An antibody against the deoxyadenosine/deoxycytidine kinase of Pectinatus

A phenylalanine from early in the target's chain lies beside its C-terminal helical stretch, setting an aromatic ring among aliphatic and charged side chains. The target is the deoxyadenosine/deoxycytidine kinase of Pectinatus, and the binder is an antibody Fv. Every structure and binding effect here is computed, and none is measured.

Target sequence: MIITVVGICASGKSTLVKGLRNFGYDAHNIAQEHSCVQKLWQKNQPDLLILLDAQLVSVQKRRRPSWTQERIDIQHERLLNARENCNLYIQTDTLSIDQVLTKAIDYIKNYHIIAAN

Starting design: VH: DVQLQESGPSLVKPSQTLSLTCSVTGDSLRQFGDSWIRKFPGNRLEYMGYVLVKGKTYYNPSLKSRISITRDTSKNQYYLDLNSVTTEDTATYYCANLFDDYWGQGTLVTVSA VL: DIVLTQSPATLSVTPGNSVSLSCRASQSVSKELHWYQQKSHESPRLLIKYAILPASGIPSRFSGSGSGTDFTLSINSVETEDFGMYFCQQDNKNQLTFGGGTKLEIK

Predicted complex (target, then binder):
Amino acid sequence: MIITVVGICASGKSTLVKGLRNFGYDAHNIAQEHSCVQKLWQKNQPDLLILLDAQLVSVQKRRRPSWTQERIDIQHERLLNARENCNLYIQTDTLSIDQVLTKAIDYIKNYHIIAAN
Amino acid sequence: DVQLQESGPSLVKPSQTLSLTCSVTGDSLRQFGDSWIRKFPGNRLEYMGYVLVKGKTYYNPSLKSRISITRDTSKNQYYLDLNSVTTEDTATYYCANLFDDYWGQGTLVTVSA
Amino acid sequence: DIVLTQSPATLSVTPGNSVSLSCRASQSVSKELHWYQQKSHESPRLLIKYAILPASGIPSRFSGSGSGTDFTLSINSVETEDFGMYFCQQDNKNQLTFGGGTKLEIK
Repeated sequence: MIITVVGICASGKSTLVKGLRNFGYDAHNIAQEHSCVQKLWQKNQPDLLILLDAQLVSVQKRRRPSWTQERIDIQHERLLNARENCNLYIQTDTLSIDQVLTKAIDYIKNYHIIAAN
Repeated sequence: DVQLQESGPSLVKPSQTLSLTCSVTGDSLRQFGDSWIRKFPGNRLEYMGYVLVKGKTYYNPSLKSRISITRDTSKNQYYLDLNSVTTEDTATYYCANLFDDYWGQGTLVTVSA
Repeated sequence: DIVLTQSPATLSVTPGNSVSLSCRASQSVSKELHWYQQKSHESPRLLIKYAILPASGIPSRFSGSGSGTDFTLSINSVETEDFGMYFCQQDNKNQLTFGGGTKLEIK
């Protein structure tokens, strides 16, 4: 099962991918937020697509103190196709690294049960 | 926040069916369904089964065909039926969402003649 | 069926000391082992998920370790509110079972 993680800058994509790999999952980060190719996330033909999001305040606090909402909006435009097609959307603003990883593992573990219904 | 509440009779006679309702309120009502857990006198926990939002069920083999867990998604309610009860079914019954760690307060059901 | 054996059955401890609670599975459950706390007259509360991941709002004195068949819940510097029942639970291969529990009580 191939898992692809996309999201805006500072949403925690690399950290989630590292955690998922440590739990034995085939997870990949794709830089969809930097691409004008709307379906770049399809490159590795994922079985699951996870989208991570964060609001401006969190992005500024974590890595991009000089960003404005316009920068976030540009990345969201690049993520529109992924947003419409993702299996799991996580708003990370109030979640710890461990909580984001737990939510992802919960969904992956039960994906085939949830999808079969 | 999500809240779960068990309701139903507190006393059931042997050989009857124990029927409980789990009512769910709050923001995350329909993600992963409902589980039933019971705590016996002496503090032992037994996982009874679950029903997913889309209707798939799992039942503990020790309860075999005595158990049925169903749902009414329009009412945000889940139902436990346990047939042919004996005094050994006396326990505190919990409904729970184990994916998000939401538990009801529990309801004591006594099976007695 | 996967059986979870918890030891000791009862653990008496003076507040401020550290303890470890054991859970042993009859067959490998990988990392799909979770820890719950239940105080008197309360519903169970998730402490640790997937062997090592603290749940939301859990004090840092709680930690989990292990994989496969041998798992440990550690409580560093036990506080008076920590007394109660502790259960391990596994859900490997969609079979959900609880361990028999460890009672943590004041010495």

Numbering runs sequentially along each chain and follows no antibody scheme. Binder residues are marked heavy or light, and the rest belong to the target.

At the start, light Tyr50 lies against Phe23, Ile105, Asp106 and Lys109 and hydrogen-bonds to Asp106. Nearby, light Leu53 nestles among Phe23, Asp98, Leu101 and Thr102. Light Glu32 and light Asp91 form salt bridges with Lys109, while heavy Phe99 touches Asn110 and heavy Lys56 touches the terminal Asn117. Each candidate is made from the working design, the best so far, and compared with it.

The first candidate, light Y50V, comes out far behind in the prediction. Valine has neither the ring that spans four target residues nor the hydroxyl suited to Asp106. No reliable bound arrangement emerges, so the importance of those losses is an inference.

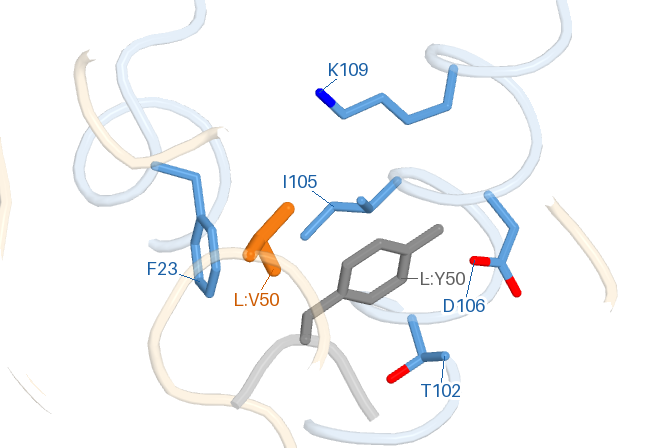
Light Y50V, with the old side chain in gray, the new one in orange, and target residues including Phe23, Ile105 and Asp106 in blue. Each close-up shows one of several predicted models, with close polar atoms joined by dashes; the text follows the consensus of the predictions, so the two can differ.

With light Y50R + L53W, computed binding drops steeply. A flexible cation replaces the ring, a bulky indole replaces the leucine, and the antibody cannot be placed with confidence. Either mutation could disrupt the packing around Phe23.

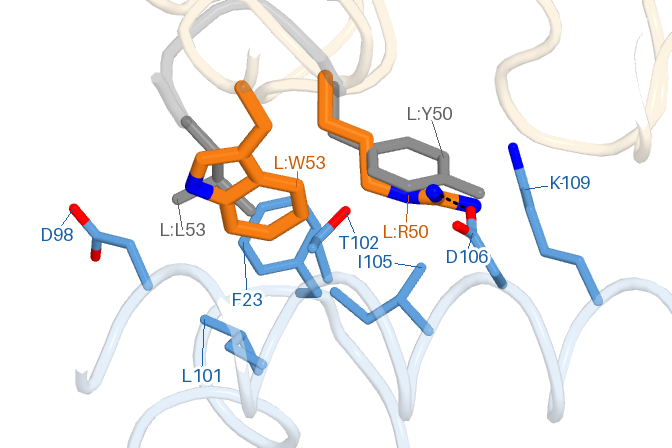
Light Y50R + L53W beside target Phe23, Leu101, Thr102 and Asp106.

Light K31R leaves computed binding about level and is not kept. Arginine still rests on Phe23 but lacks the lysine's hydrogen bond to the Asn22 backbone, while heavy Phe99 gains contact with Asp106. Either long, positive side chain seems acceptable here.

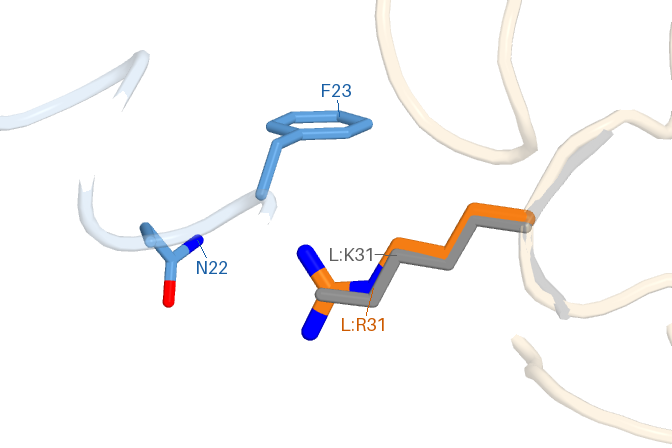
Light K31R with target Asn22 and Phe23.

Light Y50K + L53T falls far behind in the prediction. Lysine removes the aromatic face, and threonine is shorter and more polar than leucine. Poorer hydrophobic packing is plausible, but there is no dependable complex to inspect.

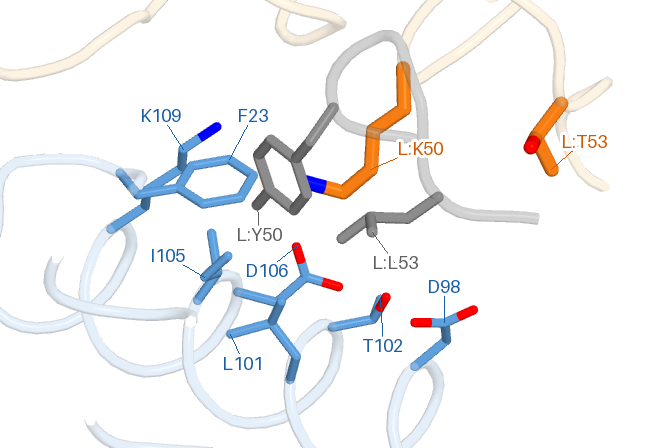
Light Y50K + L53T near target Phe23, Leu101, Ile105 and Asp106.

For heavy K56S + light L53V, computed binding goes down sharply. Both side chains shorten, one formerly touching Asn117 and the other the patch around Leu101, and the model settles on no trustworthy pose. Keeping light Tyr50 is evidently not enough, though the two mutations cannot be judged separately.

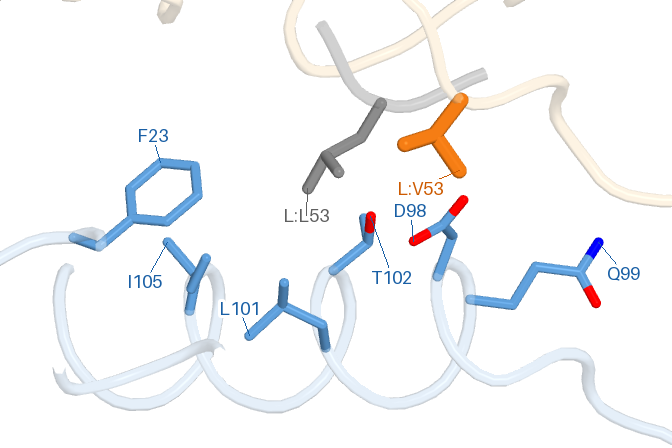
Light L53V with target residues including Phe23, Asp98, Leu101 and Thr102.

Light P54K comes out ahead in the prediction and becomes the working design. Proline in this CDR-L2 position only grazes Asp98, whereas the lysine residue makes a backbone hydrogen bond to it. Heavy Phe99 also picks up Asp106. Proline has no amide hydrogen to donate, so the benefit may owe more to freeing the backbone than to adding a charge.

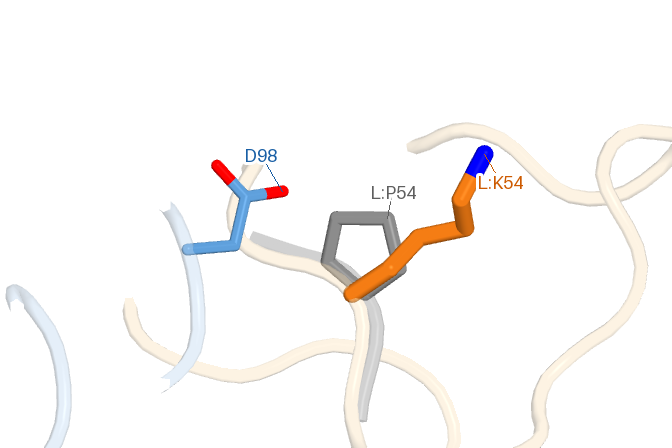
Light P54K beside target Asp98.

Light Y50W lowers computed binding. Tryptophan preserves the hydrogen bond to Asp106 and the contacts with Phe23 and Ile105, but trades packing against Asp106 for Lys109, which light Glu32 stops leaning on. An aromatic hydrogen-bond donor apparently preserves the pose where the earlier replacements did not, yet the smaller tyrosine seems to fit better and stays.

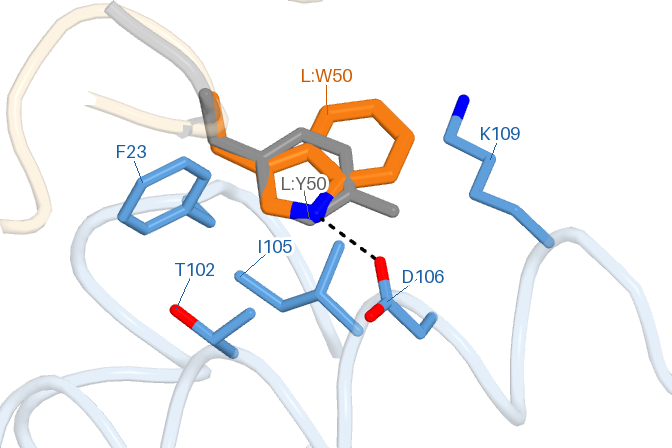
Light Y50W among target Phe23, Ile105, Asp106 and Lys109.

Heavy F99N + light N94F finishes roughly even in the prediction and is set aside. In CDR-H3, a ring lying against Asp106, Tyr107 and Asn110 gives way to an asparagine that just brushes Asp106 and Asn110. The new light-chain phenylalanine reaches Ile113 from a previously unengaged position, while heavy Gln31 meets Ile114 and heavy Phe32 meets Asn110. Gains and losses may cancel.

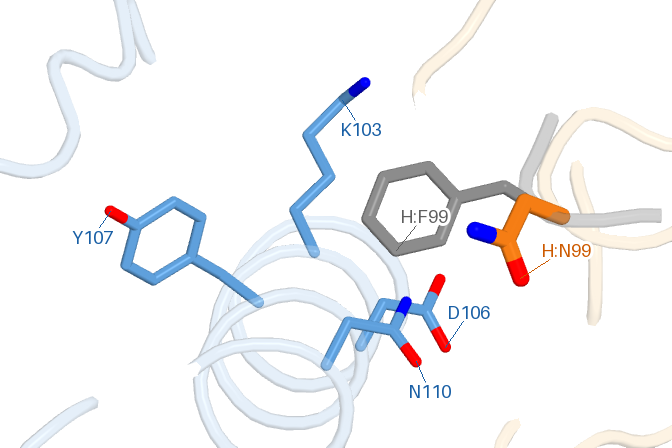
Heavy F99N with target Lys103, Asp106, Tyr107 and Asn110.

With heavy L52N + V53P, computed binding goes up, and both mutations are carried forward. Neither old CDR-H2 residue holds a lasting contact. Now the asparagine hydrogen-bonds to the backbone of Ile113, Ile114 and Ala116, both new residues touch Ile114, and heavy Tyr58 meets Ile113. The end of a helix exposes unpaired backbone groups, natural partners for an amide. Proline may also stiffen the loop, but the credit belongs to the pair.

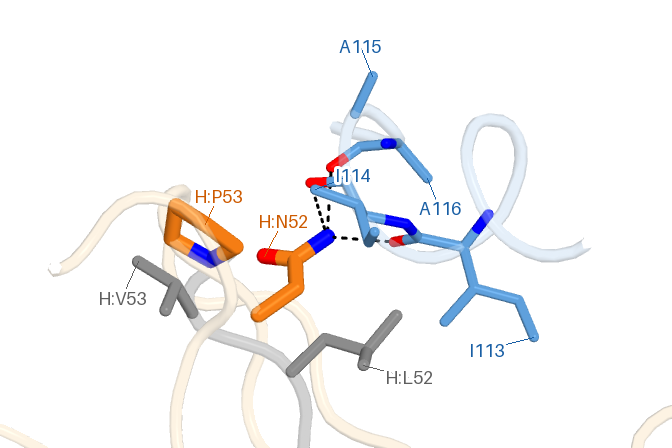
Heavy L52N + V53P at target Ile113, Ile114, Ala115 and Ala116.

Light D91Y comes out behind in the prediction. The CDR-L3 aspartate holds Lys109 through a salt bridge and a backbone hydrogen bond. Tyrosine exchanges both for contact with Ile113, which apparently does not repay the lost charge pairing.

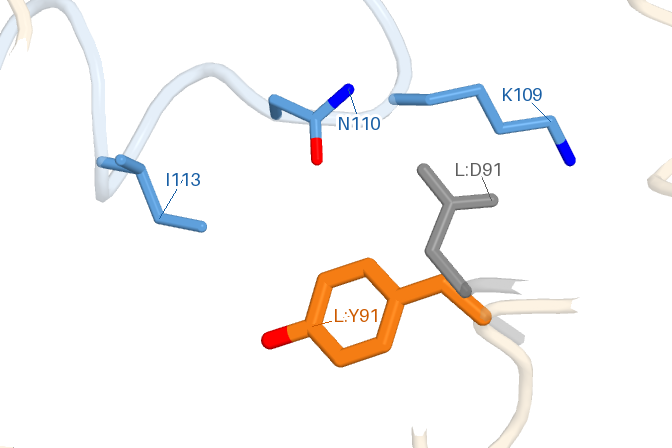
Light D91Y near target Lys109, Asn110 and Ile113.

Heavy P53R sends computed binding down. Proline's contact with Ile114 disappears, and arginine finds no stable partner. Heavy Asn52 and heavy Tyr58 also lose their hold on Ile113, suggesting that proline helps position its neighbors.

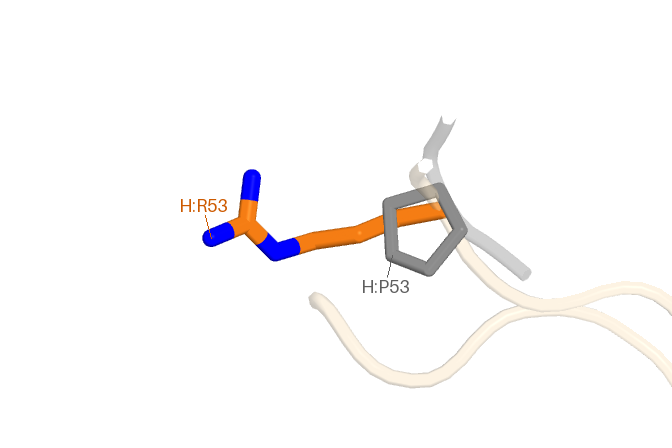
Heavy P53R, with the old binder overlaid on the new pose.

Heavy D100Y + light D91L trails the working design in the prediction. The heavy-chain aspartate's salt bridge to Lys103 goes, as do the light-chain aspartate's bonds to Lys109. Tyrosine engages nothing consistently, leucine only skims Asn110, and heavy Tyr58 leaves Ile113. Losing either charge pair could contribute.

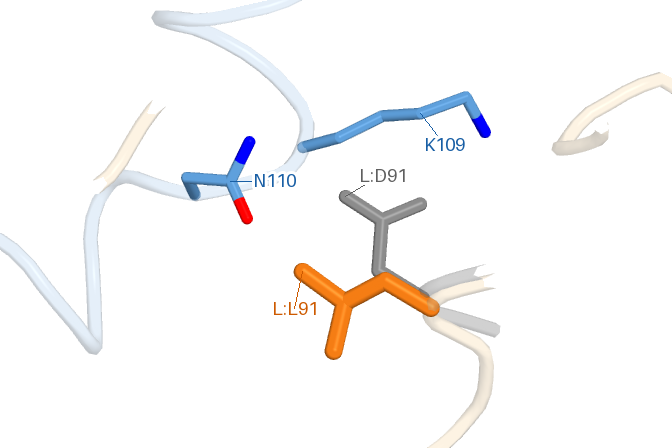
Light D91L with target Lys109 and Asn110.

Under heavy F32T, computed binding falls. The CDR-H1 phenylalanine rests on Ile114, a contact the small threonine does not maintain. Heavy Asn52 and heavy Tyr58 let go of Ile113, and light Asp91 loses its backbone bond to Lys109, so the ring may brace the wider interface.

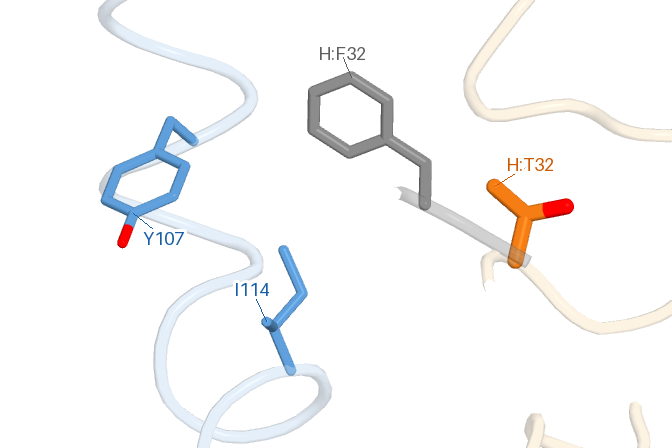
Heavy F32T beside target Tyr107 and Ile114.

Light E32D moves ahead in the prediction and joins the working design. This CDR-L1 residue keeps its charge and shortens by one methylene. It still lies against Lys109, but the salt bridge is no longer seen, so the contacts do not explain the gain.

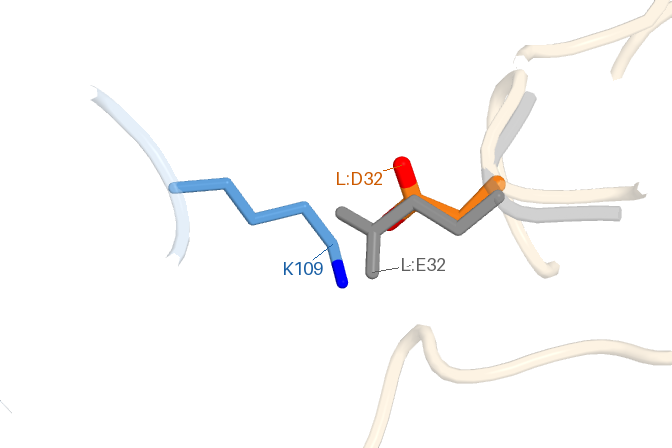
Light E32D next to target Lys109.

With heavy Q31L, computed binding declines. Neither side chain has a persistent target contact, yet heavy Asn52 and heavy Pro53 stop packing against Ile114, and the former loses its bond to Ala116. The hydrophobic replacement may act indirectly, by shifting the neighboring loop.

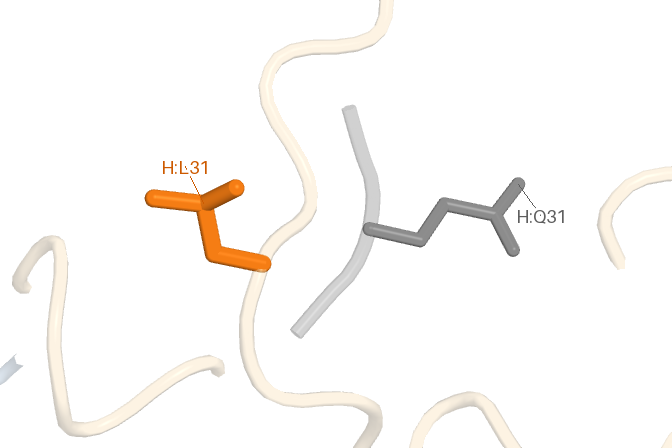
Heavy Q31L, with the old binder superimposed on the new pose.

Light L53N lands behind in the prediction. Leucine's packing against four residues becomes a hydrogen bond to Thr102. Heavy Phe99 parts from Asp106, light Lys31 from Phe23 and light Asp32 from Lys109, while heavy Gln31 and heavy Phe32 find Tyr89 and Leu88, respectively. The antibody appears to shift, suggesting that leucine's shape and hydrophobicity help seat it.

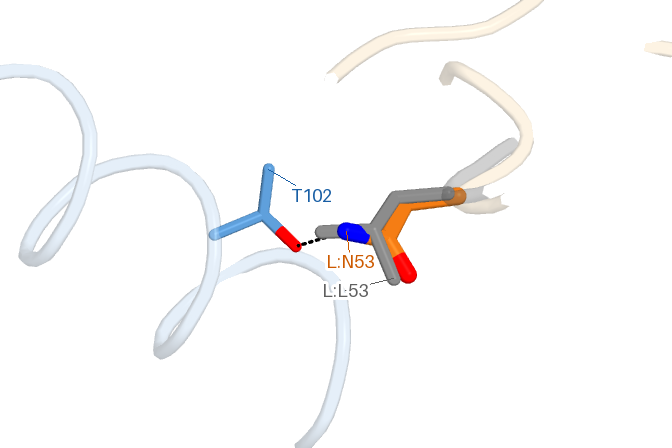
Light L53N and target Thr102, with the old binder laid over the new pose.

Light D91S takes computed binding down. Serine keeps neither bond to Lys109, heavy Tyr50 loses Ile113, and heavy Asn52 loses its packing against Ile114 and its bond to Ala116. With aromatic, aliphatic and small polar replacements all in trailing candidates, the missing negative charge is the likely common cause.

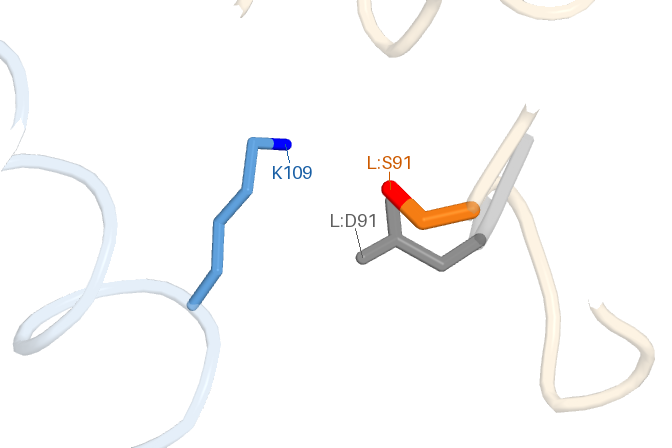
Light D91S beside target Lys109.

The best design overall carries heavy L52N + V53P and light E32D + P54K. It comes out far ahead of the start in the prediction, with a confidently modelled interface.

Final design: VH: DVQLQESGPSLVKPSQTLSLTCSVTGDSLRQFGDSWIRKFPGNRLEYMGYVNPKGKTYYNPSLKSRISITRDTSKNQYYLDLNSVTTEDTATYYCANLFDDYWGQGTLVTVSA VL: DIVLTQSPATLSVTPGNSVSLSCRASQSVSKDLHWYQQKSHESPRLLIKYAILKASGIPSRFSGSGSGTDFTLSINSVETEDFGMYFCQQDNKNQLTFGGGTKLEIK

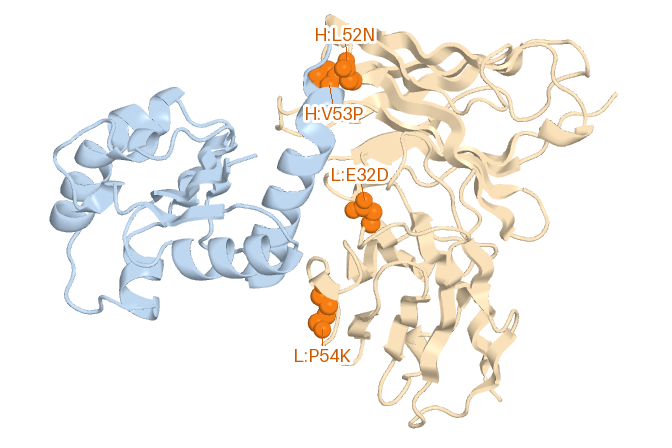
The final complex, with the target in pale blue, the binder in pale orange, and side chains that differ from the start as orange spheres.

Around Phe23, the predictions favor tyrosine at light 50, offering a ring and a hydrogen bond to Asp106, and leucine at light 53. They favor a backbone at light 54 that can bond to Asp98, and aspartates at light 91 and light 32 facing Lys109. Light Lys49 pairs with Asp106, though it is never varied. Around Ile113 and Ile114, they favor phenylalanine at heavy 32 and the asparagine-proline pair at heavy 52 and 53, which combines backbone hydrogen bonds with compact packing.

The same predictions argue against replacing light Tyr50, resizing light Leu53 or making it polar, and neutralizing light Asp91. They also favor leaving heavy Gln31 in place over leucine, a reminder that a residue can matter without steadily touching the target.